# Mutating a nanobody against a nucleoside phosphorylase

A tyrosine, the second-to-last residue of its chain, sits where aromatic and acidic side chains meet on the strands of the target, a pyrimidine/purine nucleoside phosphorylase from the Patescibacteria group. The binder, a nanobody, reaches this site with its CDR2 and CDR3 loops.

Target sequence: MKHNIYSSGGVQNIEFTDNQSDKSVGVVDPGSYTFTTEREETVQCLTGSLEINNNQCLPGQKVVIPKGESFTISAKEASSYLCLYK

Starting nanobody: QVQLQESGGGLVQAGGSLRLTCALSERFLGKYVVGWFRQPPGKEREFVASLWTSGGITHYTDSVKGRFTISRDNAENTLYLQMNSLKTEDTAVYYCAAKESRFHVMIDDMDYWGQGTQVTVSS

Backbone model:
């Protein structure tokens, strides 16, 4: 698995693959962070409070990122997420 | 080791066109995102455009959509930025950059960067 550290530690995630799919689990400090992807992603908030492309994403809620879209994750408090890749 | 070198910058009048070229030291096969960034005078470097090498998926910042086109020539191992309808606010040092990944990537957190080429758009 791979550990990524972005924005001087303001965004960190761990990328991994099980037998079925690629995944990442991440943590974010307060801020706004823009990502690019070529894959469809489901981003689920685990703790804290997120906004994804200006849509609220509270713990347990999910936002689907269509294949080939860039997106922004914003947090007003320390937050965490699960990302599923298709 | 990946090395990147930009060329094609210069002075151009507003409404004009330029094509920037980025020579890549090795052929990217599969799982890279490559892109163009710019640093306007006195400002932080900002995202312009990206291209995912495996699927050809592209993204653009809003201010350049419809005016700039990112493309790639696999045979020449070269990345291009075609810039049309240039505006004075496009004045910046332009950088090419790359990162290996099959996951999402933070748009401005690339692993490899070129030295930059100056683009100046006069009125």
């Amino acid at each position: 698995m791979k550990h990524n550290i972005y924005s001087s530690g303001g965004v960190q995630n761990i990328e991994f693959t099980d037998n079925q799919s690629d995944k990442s689990v991440g943590v974010v400090d307060p801020g706004s962070y823009t990502f690019t992807t070529e894959r469809e992603e489901t981003v689920q908030c685990l703790t804290g409070s997120l906004e994804i492309n200006n849509n609220q994403c509270l713990p347990g809620q999910k936002v689907v990122i269509p294949k080939g879209e860039s997106f922004t994750i914003s947090a007003k408090e320390a937050s965490s997420y699960l990302c599923l890749y298709k | 080791q990946v090395q990147l070198q930009e060329s094609g910058g210069g002075l151009v009048q507003a409404g004009g066109s330029l094509r920037l070229t980025c020579a890549l030291s090795e052929r990217f096969l599969g799982k890279y995102v490559v892109g163009w960034f710019r640093q306007p005078p006195g400002k932080e470097r900002e995202f312009v455009a990206s291209l995912w090498t495996s699927g050809g998926i592209t993204h653009y910042t809003d201010s350049v959509k419809g005016r700039f086109t990112i493309s790639r020539d696999n045979a020449e191992n070269t990345l291009y930025l075609q810039m049309n309808s240039l505006k004075t606010e496009d004045t910046a040092v332009y950088y090419c950059a790359a990162k290996e990944s099959r996951f999402h990537v933070m748009i401005d957190d690339m692993d490899y960067w070129g030295q930059g080429t100056q683009v100046t758009v006069s009125s």

Nothing was tested at the bench, so all structures and effects on binding are a model's predictions. Each mutant is built on the template, the best design so far. All mutations are in the nanobody, which is numbered sequentially rather than by an antibody scheme.

## Mutant 1

In CDR3, His104 hydrogen-bonds to target Glu41 and Tyr85 amid aromatic rings, while Met106 rests on target Tyr6, Tyr33 and Phe35. What follows from leucine in place of His104 and alanine in place of Met106?

The mutant is predicted to bind far worse, and no reliable pose emerges. Lost hydrogen bonds, lost packing or both could be responsible.

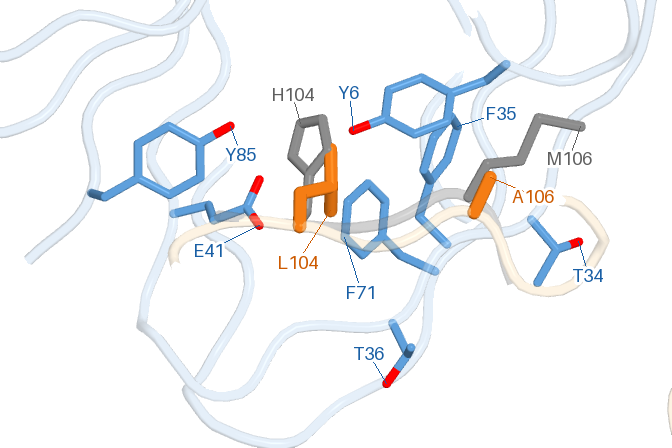
Leucine and alanine (orange) in place of His104 and Met106 (gray), with target Tyr6, Phe35, Glu41 and Tyr85 (blue). Throughout, dashed lines are the polar contacts of just the one model drawn; a bond that most other predictions lack is treated as absent in the text.

## Mutant 2

What about histidine in place of Thr58, a CDR2 residue without lasting contacts, and lysine in place of Phe103, which lies against target Glu15, Asp22 and Tyr85?

This is a far poorer predicted binder. It cannot be placed with confidence, so contacts cannot tell which mutation matters.

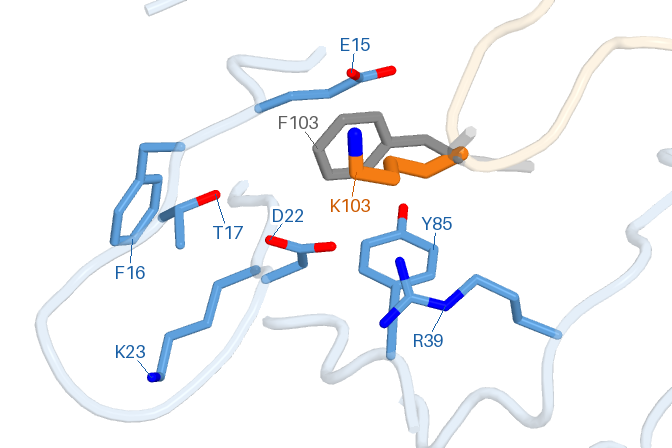
Lysine in place of Phe103, with target Glu15, Asp22 and Tyr85.

## Mutant 3

In CDR2, Trp52 covers target Thr36 to Glu38, and His59 hydrogen-bonds to target Thr36 and the Gly68 backbone. How do threonine in place of Trp52 and tyrosine in place of His59 fare?

By the score, the mutant is far inferior. Its pose is uncertain, but threonine probably cannot cover the surface that tryptophan does.

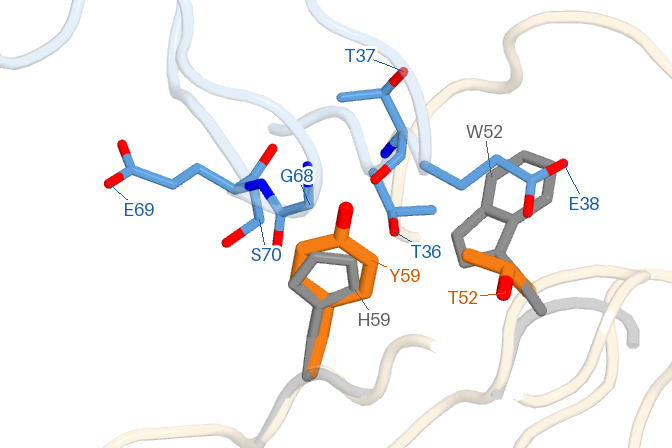
Threonine and tyrosine in place of Trp52 and His59, overlaid on the earlier pose, with target Thr36, Glu38 and Gly68.

## Mutant 4

Binder Val105 pairs its backbone with target Thr36, which binder Trp52 also touches. What happens with glutamine in place of Trp52 and tryptophan in place of Val105?

Binding is predicted to be far worse, with no dependable pose. Losing Trp52 is again a suspect, though a bulky ring at 105 might also disturb the backbone pairing.

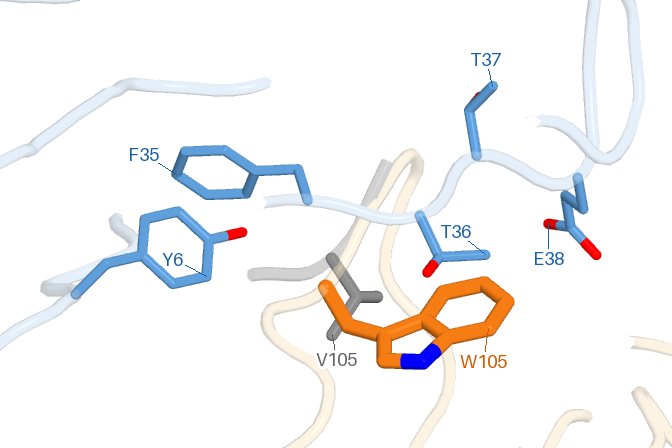
Tryptophan in place of Val105, with target Phe35, Thr36 and Thr37.

## Mutant 5

Val33 of CDR1 grazes target Thr36, and Ile57 of CDR2 leans on target Glu38 and Gly68. What comes of threonine in place of Val33 and asparagine in place of Ile57?

The result is a much poorer predicted binder, without a convincing pose. Both mutations make a hydrophobic side chain polar, which may weaken packing.

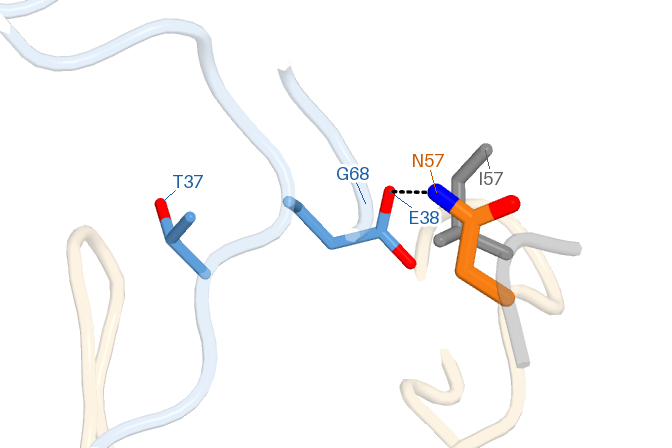
Asparagine in place of Ile57, with target Glu38 and Gly68.

## Mutant 6

Binder Ser54 hydrogen-bonds to target Glu38, and binder Asp109 touches target Tyr6. What is the effect of glutamate in place of Ser54 and isoleucine in place of Asp109?

The mutant is inferior by the score. Ile109 still meets Tyr6, but Glu54 trades the hydrogen bond for a negative charge beside Glu38, making repulsion a likely cause.

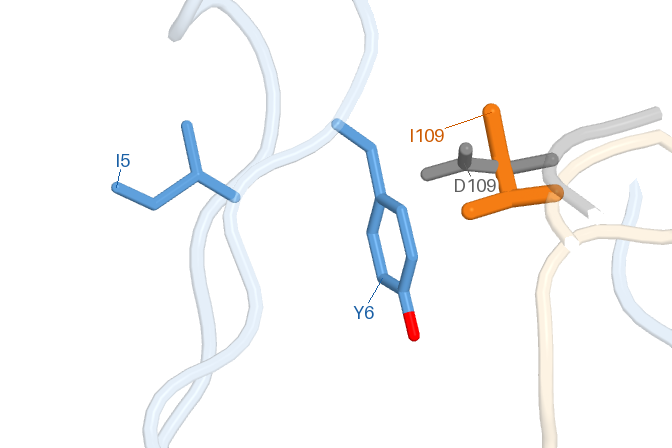
Isoleucine in place of Asp109, with target Ile5 and Tyr6.

## Mutant 7

How does the design respond to histidine in place of Ser54, the partner of target Glu38, with asparagine in place of Phe28, a CDR1 residue lacking stable contacts?

It is predicted to bind better and becomes the template. Asn28 stays off the interface, and His54 only brushes Glu38, which now forms a salt bridge with binder Arg102. Hydrogen bonds are lost elsewhere, so the contacts offer no clear explanation.

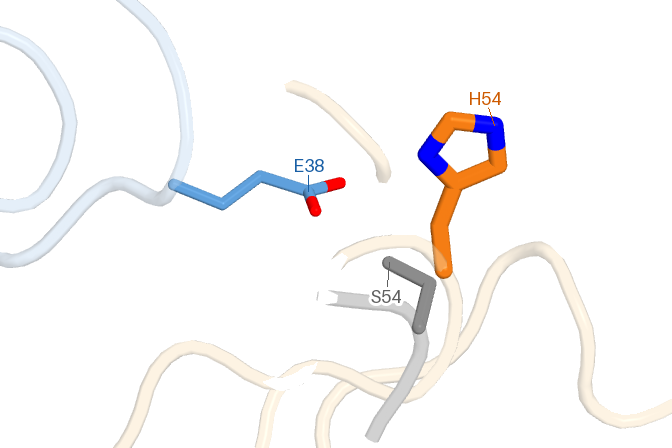
Histidine in place of Ser54, with target Glu38.

## Mutant 8

Binder His54 skims target Glu38, to which the backbone of binder Gly55 hydrogen-bonds. What do serine in place of His54 and serine in place of Gly55 bring?

The mutant is about level by the score, so the template stays. Ser55 adds packing and a side-chain hydrogen bond to Glu38, but binder Arg102 loses its bridge to that residue, perhaps cancelling the gain.

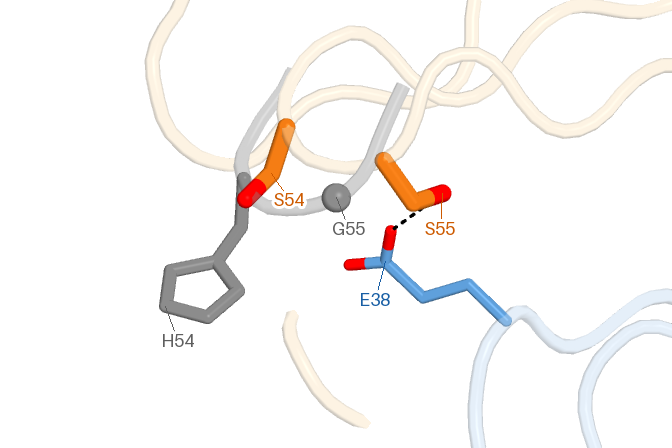
Serines in place of His54 and Gly55, with target Glu38.

## Mutant 9

What if serine in place of Gly55, beside target Glu38, comes instead with proline in place of Met106, which contacts target Tyr6, Tyr33 and Phe35?

This is a better predicted binder, and both mutations carry forward. Ser55 again engages Glu38, while Pro106 keeps Tyr6 and Phe35. Proline may stiffen CDR3 where its neighbours pair with the target backbone, though its contribution is not isolated.

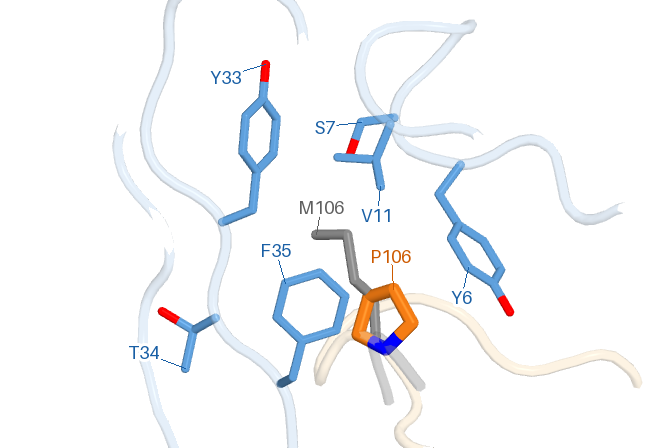
Proline in place of Met106, with target Tyr6, Tyr33 and Phe35.

## Mutant 10

Binder Arg102 forms a salt bridge with target Asp22 but lies near the positive target Arg39. What results from glutamate in place of Arg102, with glycine in place of Ser55 at target Glu38?

The mutant is far inferior by the score. Glu102 turns to target Lys2 and Tyr6, and Gly55 keeps only its backbone bond. A new salt bridge to Lys2 apparently cannot repay the losses at both positions.

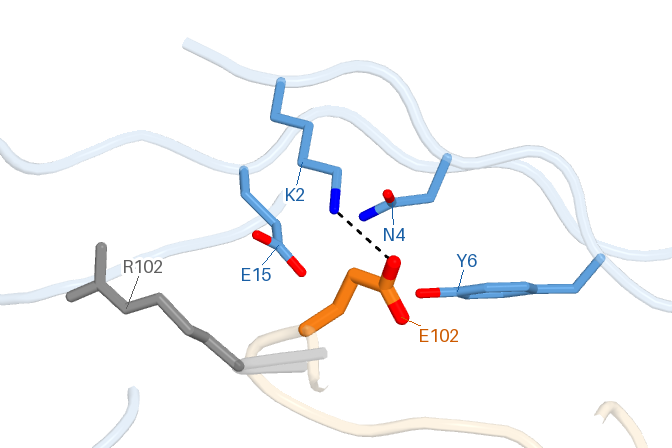
Glutamate in place of Arg102, the old binder overlaid on the new pose, with target Lys2, Asn4, Tyr6 and Glu15.

## Mutant 11

Binder His54 hardly reaches target Glu38, whereas binder Ser55 bonds to it. How does the template compare with a mutant carrying serine in place of His54 and glycine in place of Ser55?

The mutant is predicted to bind worse. Ser54 makes little contact, and Gly55 has no hydroxyl to offer Glu38, a plausible reason for the decline.

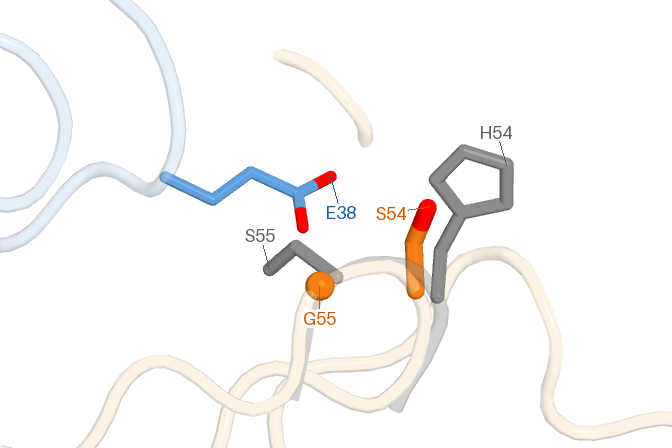
Serine and glycine in place of His54 and Ser55, with target Glu38.

## Mutant 12

Binder His59 now hydrogen-bonds to the target backbone at Thr37 and Gly68, and binder Phe103 covers target Glu15, Asp22 and Tyr85. What about tyrosine in place of His59 and glycine in place of Phe103?

A far poorer predicted binder results. Tyr59 preserves those bonds, but Gly103 makes only faint contact, and binder His104 loses its packing against Tyr85. The missing phenyl ring is the likelier cause.

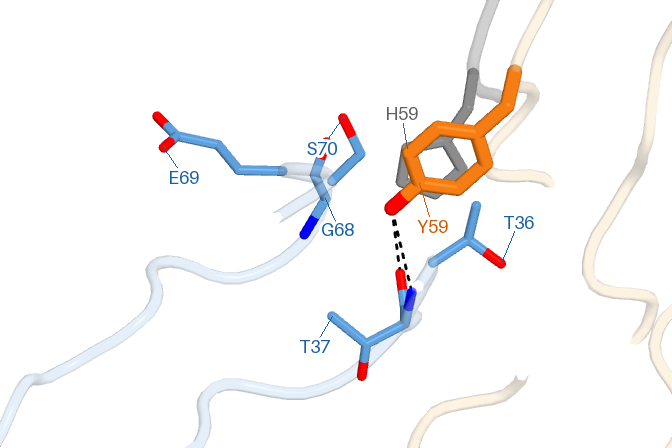
Tyrosine in place of His59, with target Thr36, Thr37, Gly68 and Ser70.

## Mutant 13

Binder Ile57 nestles against target Glu38, Lys67 and Gly68, and binder Asp109 against target Tyr6. What follows from leucine in place of Ile57 and arginine in place of Asp109?

By the score, this mutant is inferior. Arg109 retains Tyr6, but Leu57 loses Gly68, and binder Arg102 loses its bridge to target Asp22. Either the altered branching or the reversed charge could be at fault.

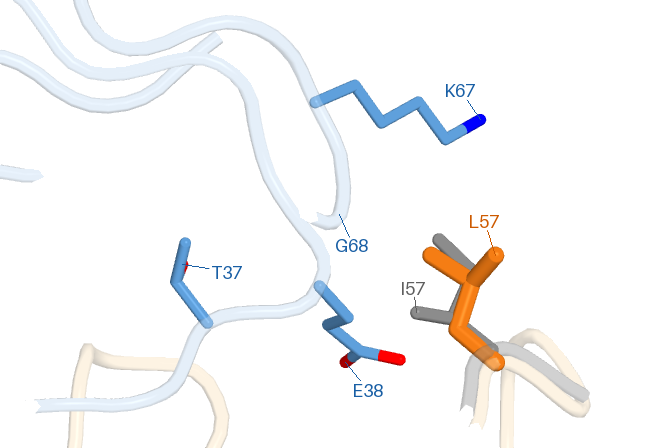
Leucine in place of Ile57, with target Glu38, Lys67 and Gly68.

## Mutant 14

Besides bonding to the target backbone, binder His59 touches target Thr36 and Ser70. How does phenylalanine in place of His59 fare with glutamate in place of Asp109, the neighbour of target Tyr6?

The mutant is superior by the score and becomes the template. Phe59 gives up the hydrogen bonds but spreads across target Thr36 and Gly68 to Ser70. Glu109 hydrogen-bonds to the side chain and backbone of target Ser7, probably through its longer reach. Either may help. Meanwhile, binder Arg102 leaves target Asp22 for Lys2 and Asn4.

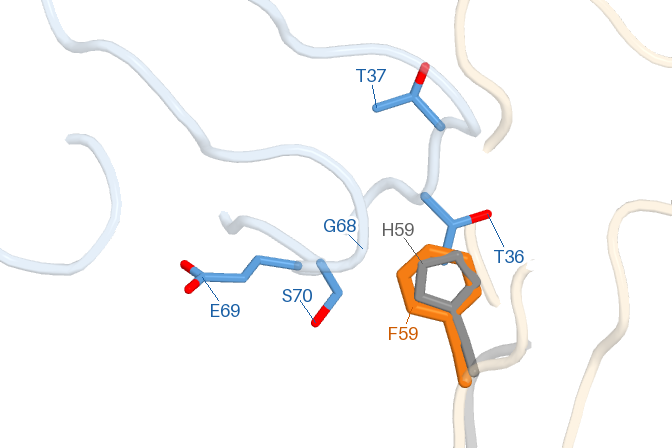
Phenylalanine in place of His59, with target Thr36, Gly68, Glu69 and Ser70.

## Mutant 15

In CDR3, Lys99 grazes target Tyr6, while Arg102 hydrogen-bonds to target Asn4 near the like-charged Lys2. What happens with leucine in place of both Lys99 and Arg102?

Predicted binding is far worse. Leu99 has no lasting contact, and Leu102 touches target Lys2, Tyr6 and Glu15 without bonding to Asn4. This largely polar patch may suit leucine poorly, even with the repulsion gone.

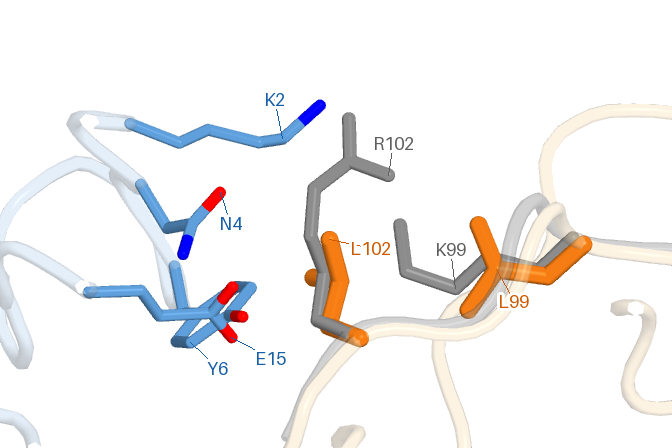
Leucines in place of Lys99 and Arg102, with target Lys2, Asn4, Tyr6 and Glu15.

## Mutant 16

Binder Phe103 lies on target Glu15, Asp22, Lys23 and Tyr85, and binder His104 hydrogen-bonds to target Asn13, Glu41 and Tyr85. What comes of lysine in place of Phe103 and phenylalanine in place of His104?

The mutant is predicted to bind about equally well, and the template stands. Lys103 keeps most of the packing, though it nears the positive target Arg39. Phe104 settles among target Tyr6, Phe35, Phe71 and Tyr85, where aromatic packing may offset the lost hydrogen bonds. Lysine at 103 therefore need not explain mutant 2, although its surroundings differ here.

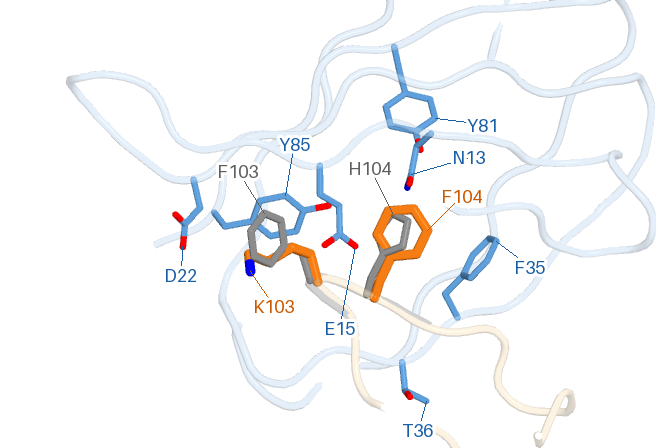
Lysine and phenylalanine in place of Phe103 and His104, with target Glu15, Asp22, Phe35 and Tyr85.

## The best design and what the target wants

Mutant 14 is the best overall, a far better predicted binder than the start. It carries Asn28, His54, Ser55, Phe59, Pro106 and Glu109.

Final nanobody: QVQLQESGGGLVQAGGSLRLTCALSERNLGKYVVGWFRQPPGKEREFVASLWTHSGITFYTDSVKGRFTISRDNAENTLYLQMNSLKTEDTAVYYCAAKESRFHVPIDEMDYWGQGTQVTVSS

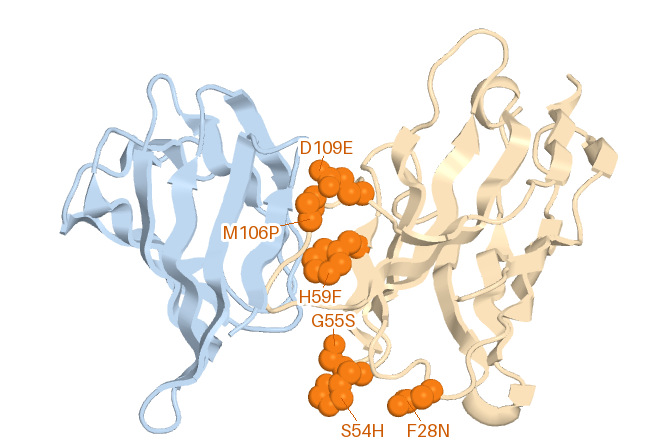
The final complex, with the target pale blue, the binder pale orange and the mutated side chains as orange spheres.

Because the mutations come in pairs, preferences at single positions are inferences. In CDR3, the predictions favor a large side chain at 103 over target Tyr85 and a ring at 104 in the aromatic pocket. They also favor proline at 106, between the binder's Val105 and Ile107, whose backbones pair with target Thr36 and Thr34. Arginine suits 102, and glutamate at 109 reaches target Ser7.

In CDR2, they favor tryptophan at 52 over target Thr36 to Glu38, a small hydrogen-bond donor at 55, and isoleucine at 57 and phenylalanine at 59 against the target's Lys67 to Ser70 loop.

They disfavor a negative charge beside target Glu38, glutamate or leucine at binder position 102, polar replacements at 52 or 57, and cutting 103 or 106 down to glycine or alanine.